Engineer: The target is an Lrp/AsnC family transcriptional regulator from Chloroflexota bacterium.

Target sequence: MCWLEGVGRGRKVHMRAYVLVGTQGDARQVVQKIRALKGVKEADAVWGPSDVIALVEVDSWQELSDLVAGHMRAIAGVTSTDTRIVL

Starting antibody Fv, numbered sequentially along each chain: VH: QVQLVQSGAEVKKPGASVKVSCKASGYTFTSYDMHWVRQAPGQGLEYMGWINPYNGDTNYAQKFQGRVTMTRDTSISTVYMEVRRLRSDDTAVYYCATEYNEGHVWGQGTLVTVSS VL: DIVMTQSPSSLSASVGDRVTITCRASQNINKDLHWYQHEPGKAPKLLIYAATTLQGGVTSRFSGSGSGTDFTLTISTLQPEDFATYYCLQDLIRPWTFGGGTKVDIK

Predicted starting complex, target first:
């Protein structure tokens, strides 16, 4: 269950999101590195406009930002991320 | 209250297998990975691997690859960890720990003694 | 794997002393570092999570500081019940990695 309050960082809010990941090079190697990150529930290399789709579950907006912007984007071979938060 | 309750202590002979259970309560079991860590007498904490209870995927530390199997039963919110072909140096306290909460919640530990 | 270098490996201290324990991560782990108090054969007891946040029910004699790669656990006024082994844990990237531990002994 996702609890959303419009106030303050640091409150625990369970969230699910799909992250569409663009890659260069071997997407399967990128998938393995994504799967190693805390908060990643699934990640698969896929055919289509995105090279990887990841499902993430995190407990705060800060955690989501750190996971996607801080860690996923830092993986060698990741060129883009597009985060779709589940309502 | 978030709680992990592990199965009781075991005494095994070398060559046998042991299966330790870890029952979770107080949170959404499938949303958080479960980790296994052990401590042998006189040693530090040793990481064994993790299971994703959402889809059953596992990843084992290289030392344990081929000897350890982790499974889960989502209907009773329980993870199982099995060590096969036990050796005397597998004597340890085995802990499960959930990723729930930022500092995690740990089970009480299960002593596994391997002796002839 | 992320290597956690914890120091010192042991120390002797008297009741009332200020004790400082450090962990260094081999790469940036943001604030995904946790401090535990541990006696062998018992479950690790969480003291500090997310580098700086005191766990509920833990005495305020314990404090944590740092982010990125350098982290510190401080016990402001050591008490008899604080003689134990302390571990840091990083959980940002699997596998989880622990510091080597710091045994705090009575002087």

Analyst: Every structure and binding outcome here comes from prediction, and none from measurement.

Engineer: What does light-chain N30D, in CDR-L1, do to the starting design?

Analyst: Predicted binding is improved, and this becomes the reference. Both side chains hydrogen-bond to H71, in a target helix. A carboxylate may be the better partner for that histidine, although it also puts a negative charge near the target's D66.

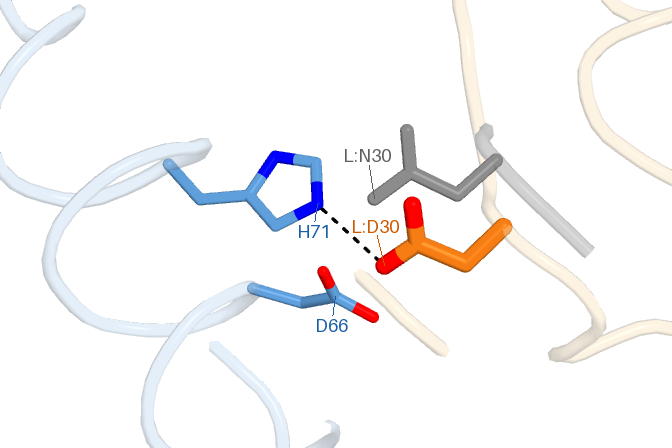
Light-chain N30D beside target D66 and H71, with the old side chain gray, the new one orange and target residues blue. Each close-up shows one of several predicted models, with close polar atoms joined by dashes; the description keeps to bonds found in a majority of the models.

Engineer: And heavy-chain E102D, in CDR-H3?

Analyst: Predicted binding is essentially unchanged, so the reference keeps E102. The glutamate lies near the target's acidic D59 and E63. The shorter aspartate leaves E63 and forms a salt bridge with target K12, but remains near D59. The new pairing brings no evident net benefit.

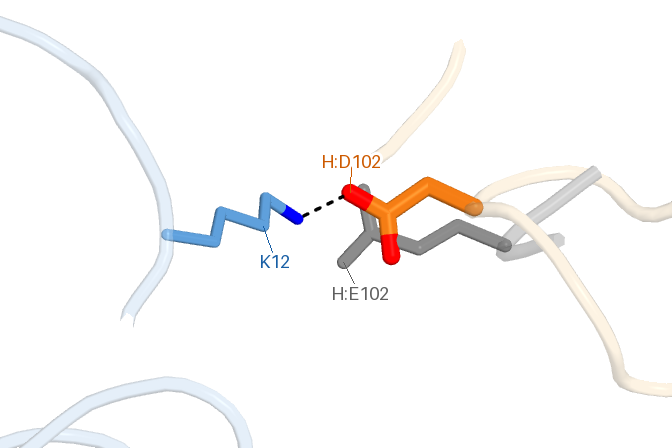
Heavy-chain E102D with target K12.

Engineer: What about light-chain L92Y, in CDR-L3?

Analyst: The calculation disfavors it. The leucine rests against target H71, while its backbone hydrogen-bonds to that of K38, in a target loop. With tyrosine, the complex cannot be placed reliably. A broad, rigid ring may fit poorly here, but there are no dependable contacts to confirm that.

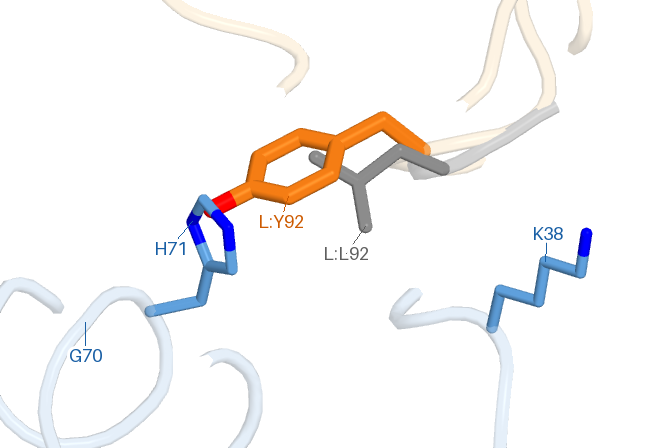
Light-chain L92Y overlaid on the earlier design's pose, with target K38, G70 and H71.

Engineer: Suppose we combine heavy-chain D57E with light-chain D32P+I93V.

Analyst: That variant is predicted to bind more weakly, and its pose is uncertain. In the reference, heavy-chain D57 only grazes target R35, light-chain D32 forms a salt bridge with target K38, and light-chain I93 lies against target L37. Proline removes the charge and constrains CDR-L1, making it a plausible cause, but the mutations' effects cannot be separated.

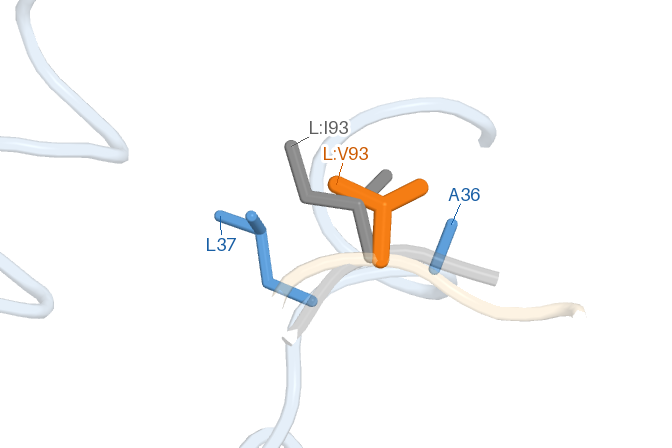
Light-chain I93V with target A36 and L37.

Engineer: How does heavy-chain W50Y with light-chain D30T+I93F fare?

Analyst: Predicted binding is reduced. Heavy-chain position 50, in CDR-H2, goes from brushing target R35 to having no consistent contact. Light-chain T30 touches target H71 without the aspartate's hydrogen bond, and F93 still meets target L37. The pose moves, and heavy-chain S31 gains hydrogen bonds to target H14 and E57. Losing the bond to H71 may matter, though this combination cannot establish it.

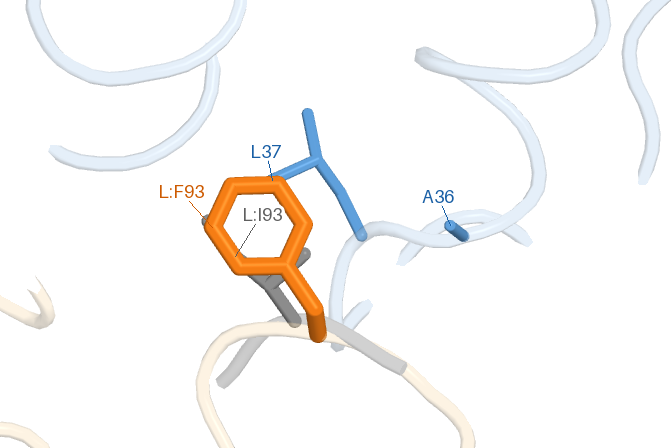
Light-chain I93F with target A36 and L37.

Engineer: What happens with light-chain D91E, in CDR-L3?

Analyst: It is computed to be unfavorable. The aspartate both nestles against target K38 and forms a salt bridge with it. Glutamate keeps the bridge but loses the close fit, and the binder shifts despite picking up heavy-chain contacts. I infer that side-chain length matters here as well as charge.

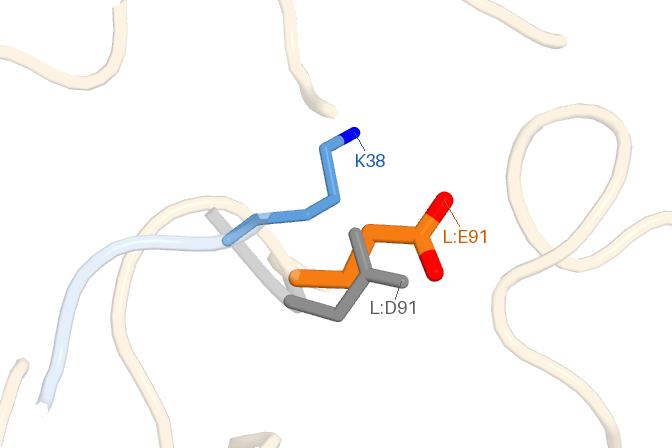
Light-chain D91E with target K38.

Engineer: And light-chain D91Y?

Analyst: Predicted binding is reduced. Tyrosine lies against target K38 but cannot form the salt bridge. Nearby, light-chain I93 loses its contact with target L37, and light-chain R94 comes near the like-charged target K41. Touching K38 apparently does not substitute for pairing with its charge.

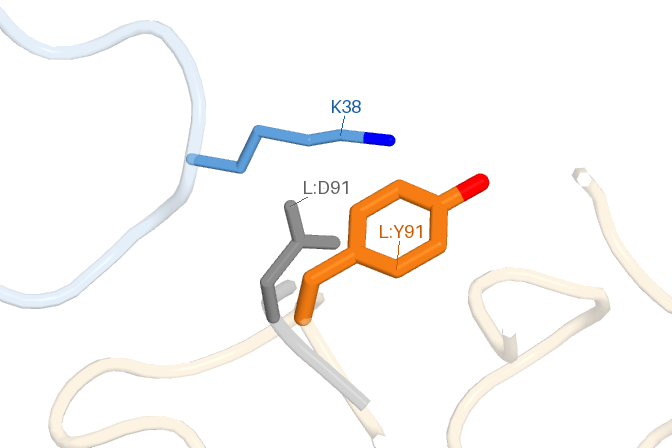
Light-chain D91Y with target K38.

Engineer: What comes of heavy-chain N52D+E102D with light-chain R94K?

Analyst: The calculation strongly favors this set, and it becomes the reference. In CDR-H2, N52 hardly reaches target K41, whereas D52 forms a salt bridge with R35 in a target helix. Heavy-chain D33 also gains a bridge to R35, while heavy-chain Y54 loses contact with target E42. Heavy-chain D102 now only skims target K38, without the glutamate's close approach to target D59 and E63.

Light-chain K94 preserves the arginine's backbone hydrogen bond and side-on contact with target A36, although its charge is near R35. Acidic groups gathering around R35 could explain the gain, but no single mutation can take the credit. E102D alone made little difference earlier.

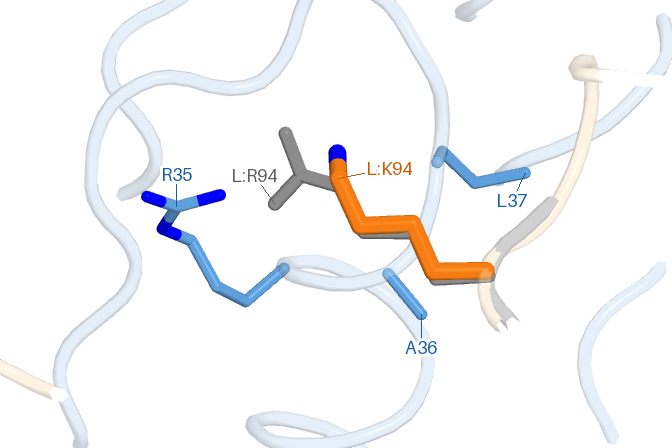
Light-chain R94K with target R35, A36 and L37.

Engineer: What if we then make heavy-chain D52G?

Analyst: Predicted binding stays about the same, and the reference retains D52. Glycine gives up the salt bridge to target R35, but the pose adjusts and heavy-chain D57 forms one instead. Heavy-chain S31 and Y54 also gain contacts with target E57 and L55, respectively. So D52 itself appears dispensable, perhaps because another acid can serve R35.

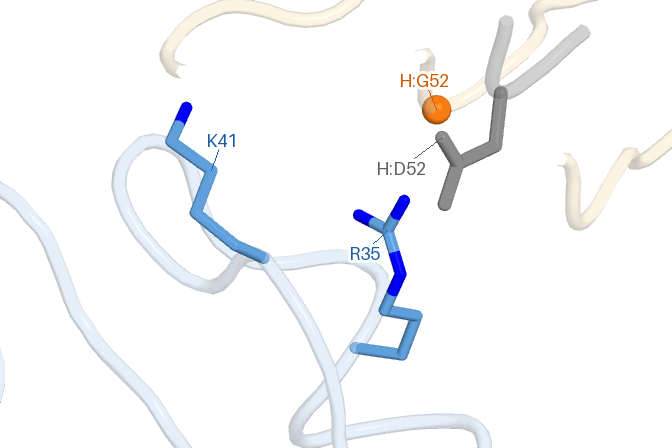
Heavy-chain D52G with target R35 and K41.

Engineer: How about light-chain L92G?

Analyst: This one is predicted to bind more weakly. The backbone hydrogen bond to target K38 survives, but the leucine's contact with target H71 disappears. That suggests the side chain contributes in its own right. Glycine may also loosen the loop.

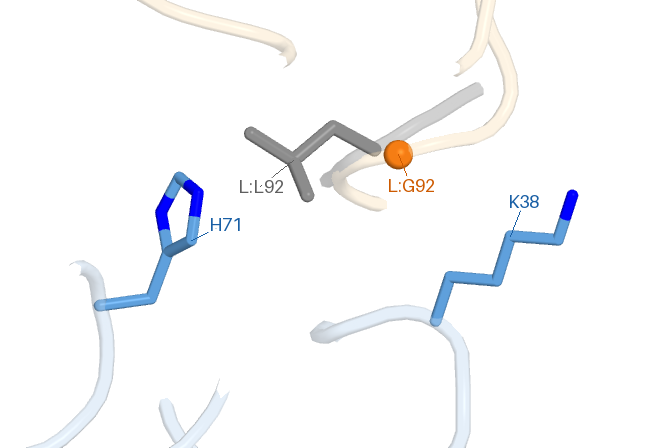
Light-chain L92G with target K38 and H71.

Engineer: Take light-chain D32E+L92H+I93E together. What is the result?

Analyst: Predicted binding is sharply reduced, with no trustworthy pose. The original residues engage target K38, H71 and L37. The mutations lengthen an acid that pairs with K38, place a ring at position 92, and put a charge where isoleucine meets the nonpolar L37. Any of these could hurt, and the calculation does not say which.

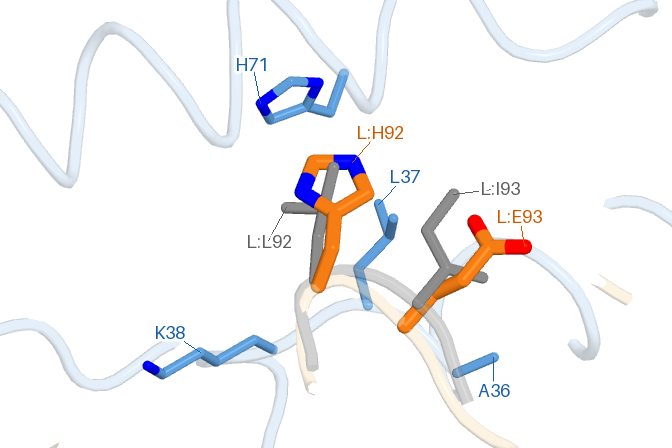
Light-chain L92H+I93E with target A36, L37, K38 and H71.

Engineer: And heavy-chain D102Y with light-chain N28K+I93V?

Analyst: The combination is disfavored by the calculation. Heavy-chain Y102 gains a hydrogen bond to D59 in a target loop, where the aspartate had only marginal contact with target K38. Light-chain position 28 stays at the fringe of target H71 with either residue. Light-chain V93, a carbon smaller than isoleucine, only grazes target A36 and L37. That thinner nonpolar contact may be the cost, though valine is not tested alone.

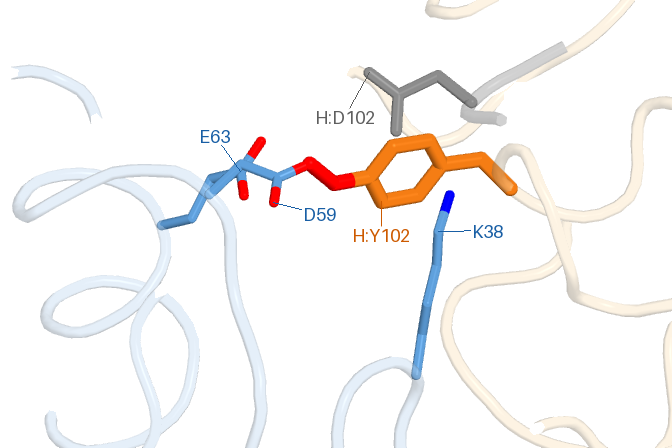
Heavy-chain D102Y with target K38, D59 and E63.

Engineer: What does light-chain D91P do?

Analyst: It is computed to be highly unfavorable. Proline loses the salt bridge and nearly all contact with target K38, and it may also strain CDR-L3. Heavy-chain D102 now lies against K38, which evidently does not compensate.

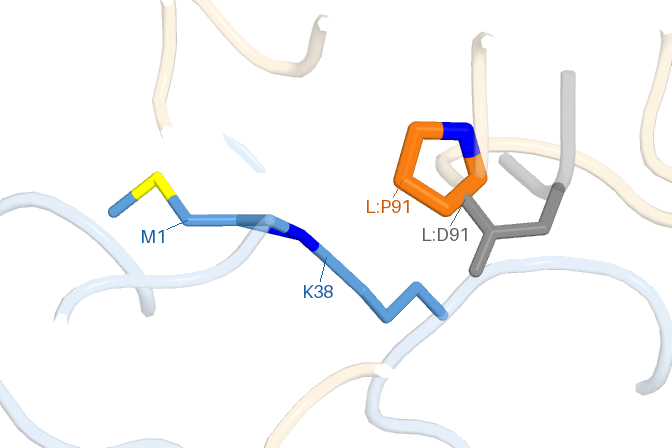
Light-chain D91P with target M1 and K38.

Engineer: And light-chain D91I?

Analyst: The variant is predicted to bind much more weakly. Isoleucine touches target K38 but offers its charge no partner, and the pose shifts. Taken with glutamate, tyrosine and proline, this suggests that position 91 needs both a negative charge and aspartate's short reach.

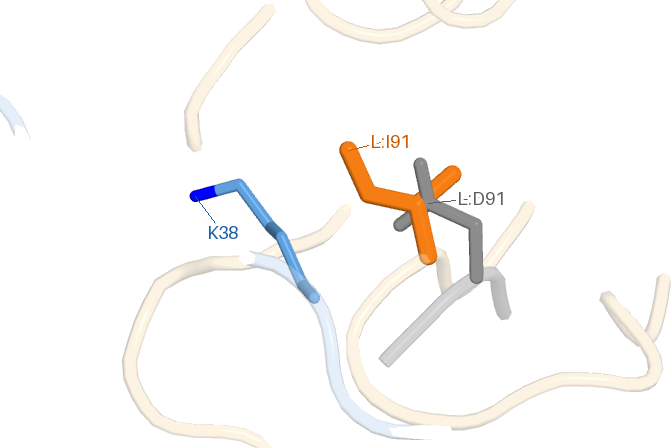
Light-chain D91I with target K38.

Engineer: What about light-chain L92R?

Analyst: Predicted binding is greatly improved, making this the reference. Arginine keeps the leucine's contact with target H71 and the backbone hydrogen bond to target K38. It also lies along K38 and donates a side-chain hydrogen bond to that residue's backbone. Light-chain D30 and D32 now sit snugly against target D66 and K38, respectively.

A positive group beside a lysine might seem a poor match, but its bonding partner is the backbone, and nearby binder acids may offset the charge. The flexible stem probably covers H71 as leucine does, while the tip adds a polar anchor.

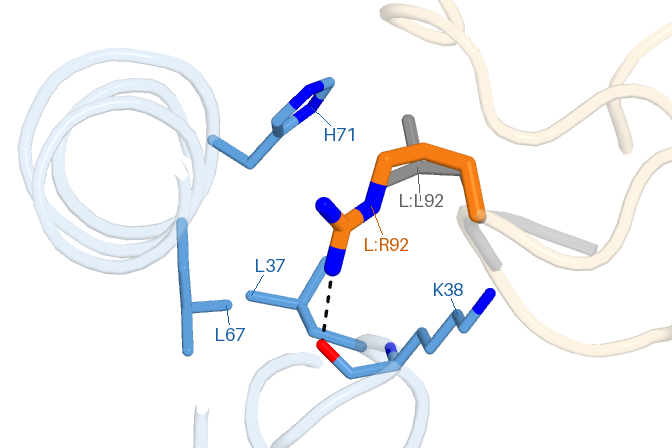
Light-chain L92R with target L37, K38, L67 and H71.

Engineer: How does light-chain R92K compare?

Analyst: The calculation disfavors it, so arginine stays. Lysine keeps the backbone-to-backbone bond with target K38 and the contact with target H71, but loses the side-chain hydrogen bond and the close fit along K38. Light-chain D30 also fits less closely against H71. Since both residues are positive, arginine's advantage probably comes from the shape and hydrogen bonding of its guanidinium group.

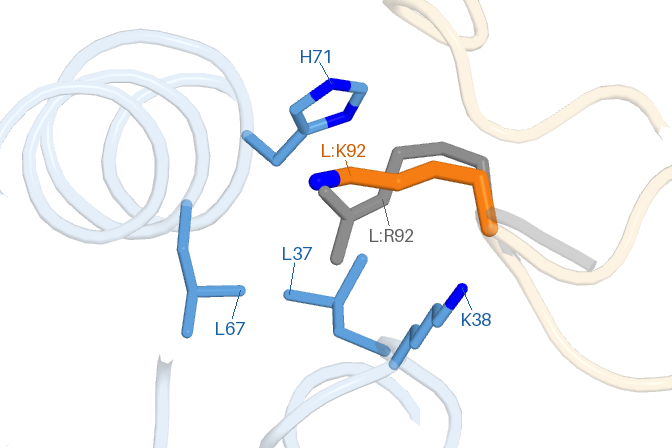
Light-chain R92K with target L37, K38, L67 and H71.

Engineer: Which design is best overall?

Analyst: The one carrying heavy-chain N52D+E102D and light-chain N30D+L92R+R94K. It is predicted to bind much more tightly than the starting design, and its interface is modelled with confidence.

Final sequences: VH: QVQLVQSGAEVKKPGASVKVSCKASGYTFTSYDMHWVRQAPGQGLEYMGWIDPYNGDTNYAQKFQGRVTMTRDTSISTVYMEVRRLRSDDTAVYYCATEYNDGHVWGQGTLVTVSS VL: DIVMTQSPSSLSASVGDRVTITCRASQNIDKDLHWYQHEPGKAPKLLIYAATTLQGGVTSRFSGSGSGTDFTLTISTLQPEDFATYYCLQDRIKPWTFGGGTKVDIK

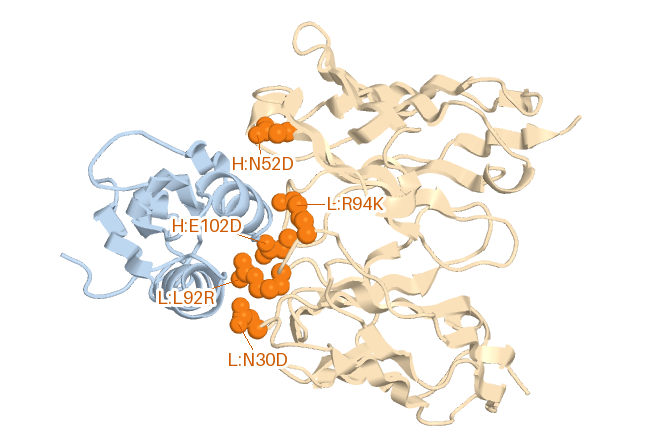
The whole final complex, with the target pale blue, the binder pale orange and side chains that differ from the start as orange spheres.

Engineer: What does this target want from a binder?

Analyst: The predictions favor a close fit around target K38. Light-chain D91 and D32 pair with its charge, while light-chain R92 bonds to its backbone and reaches target H71. They also favor light-chain aspartate at 30 for H71, despite the nearby target D66. Light-chain I93 supplies nonpolar contact with target L37, though its replacements appear only in combinations, and the backbone of light-chain 94 holds target A36 with either arginine or lysine.

On the heavy chain, the favored arrangement puts acids around target R35, through D33 and D52, with D57 apparently able to stand in for D52. The S31 backbone bonds to target K41, and position 102 accepts either acid.

The predictions argue against lengthening or neutralizing light-chain D91, and against tyrosine, glycine or lysine in place of arginine at light-chain 92. At both positions, the right charge appears insufficient without a side chain of the right reach and shape.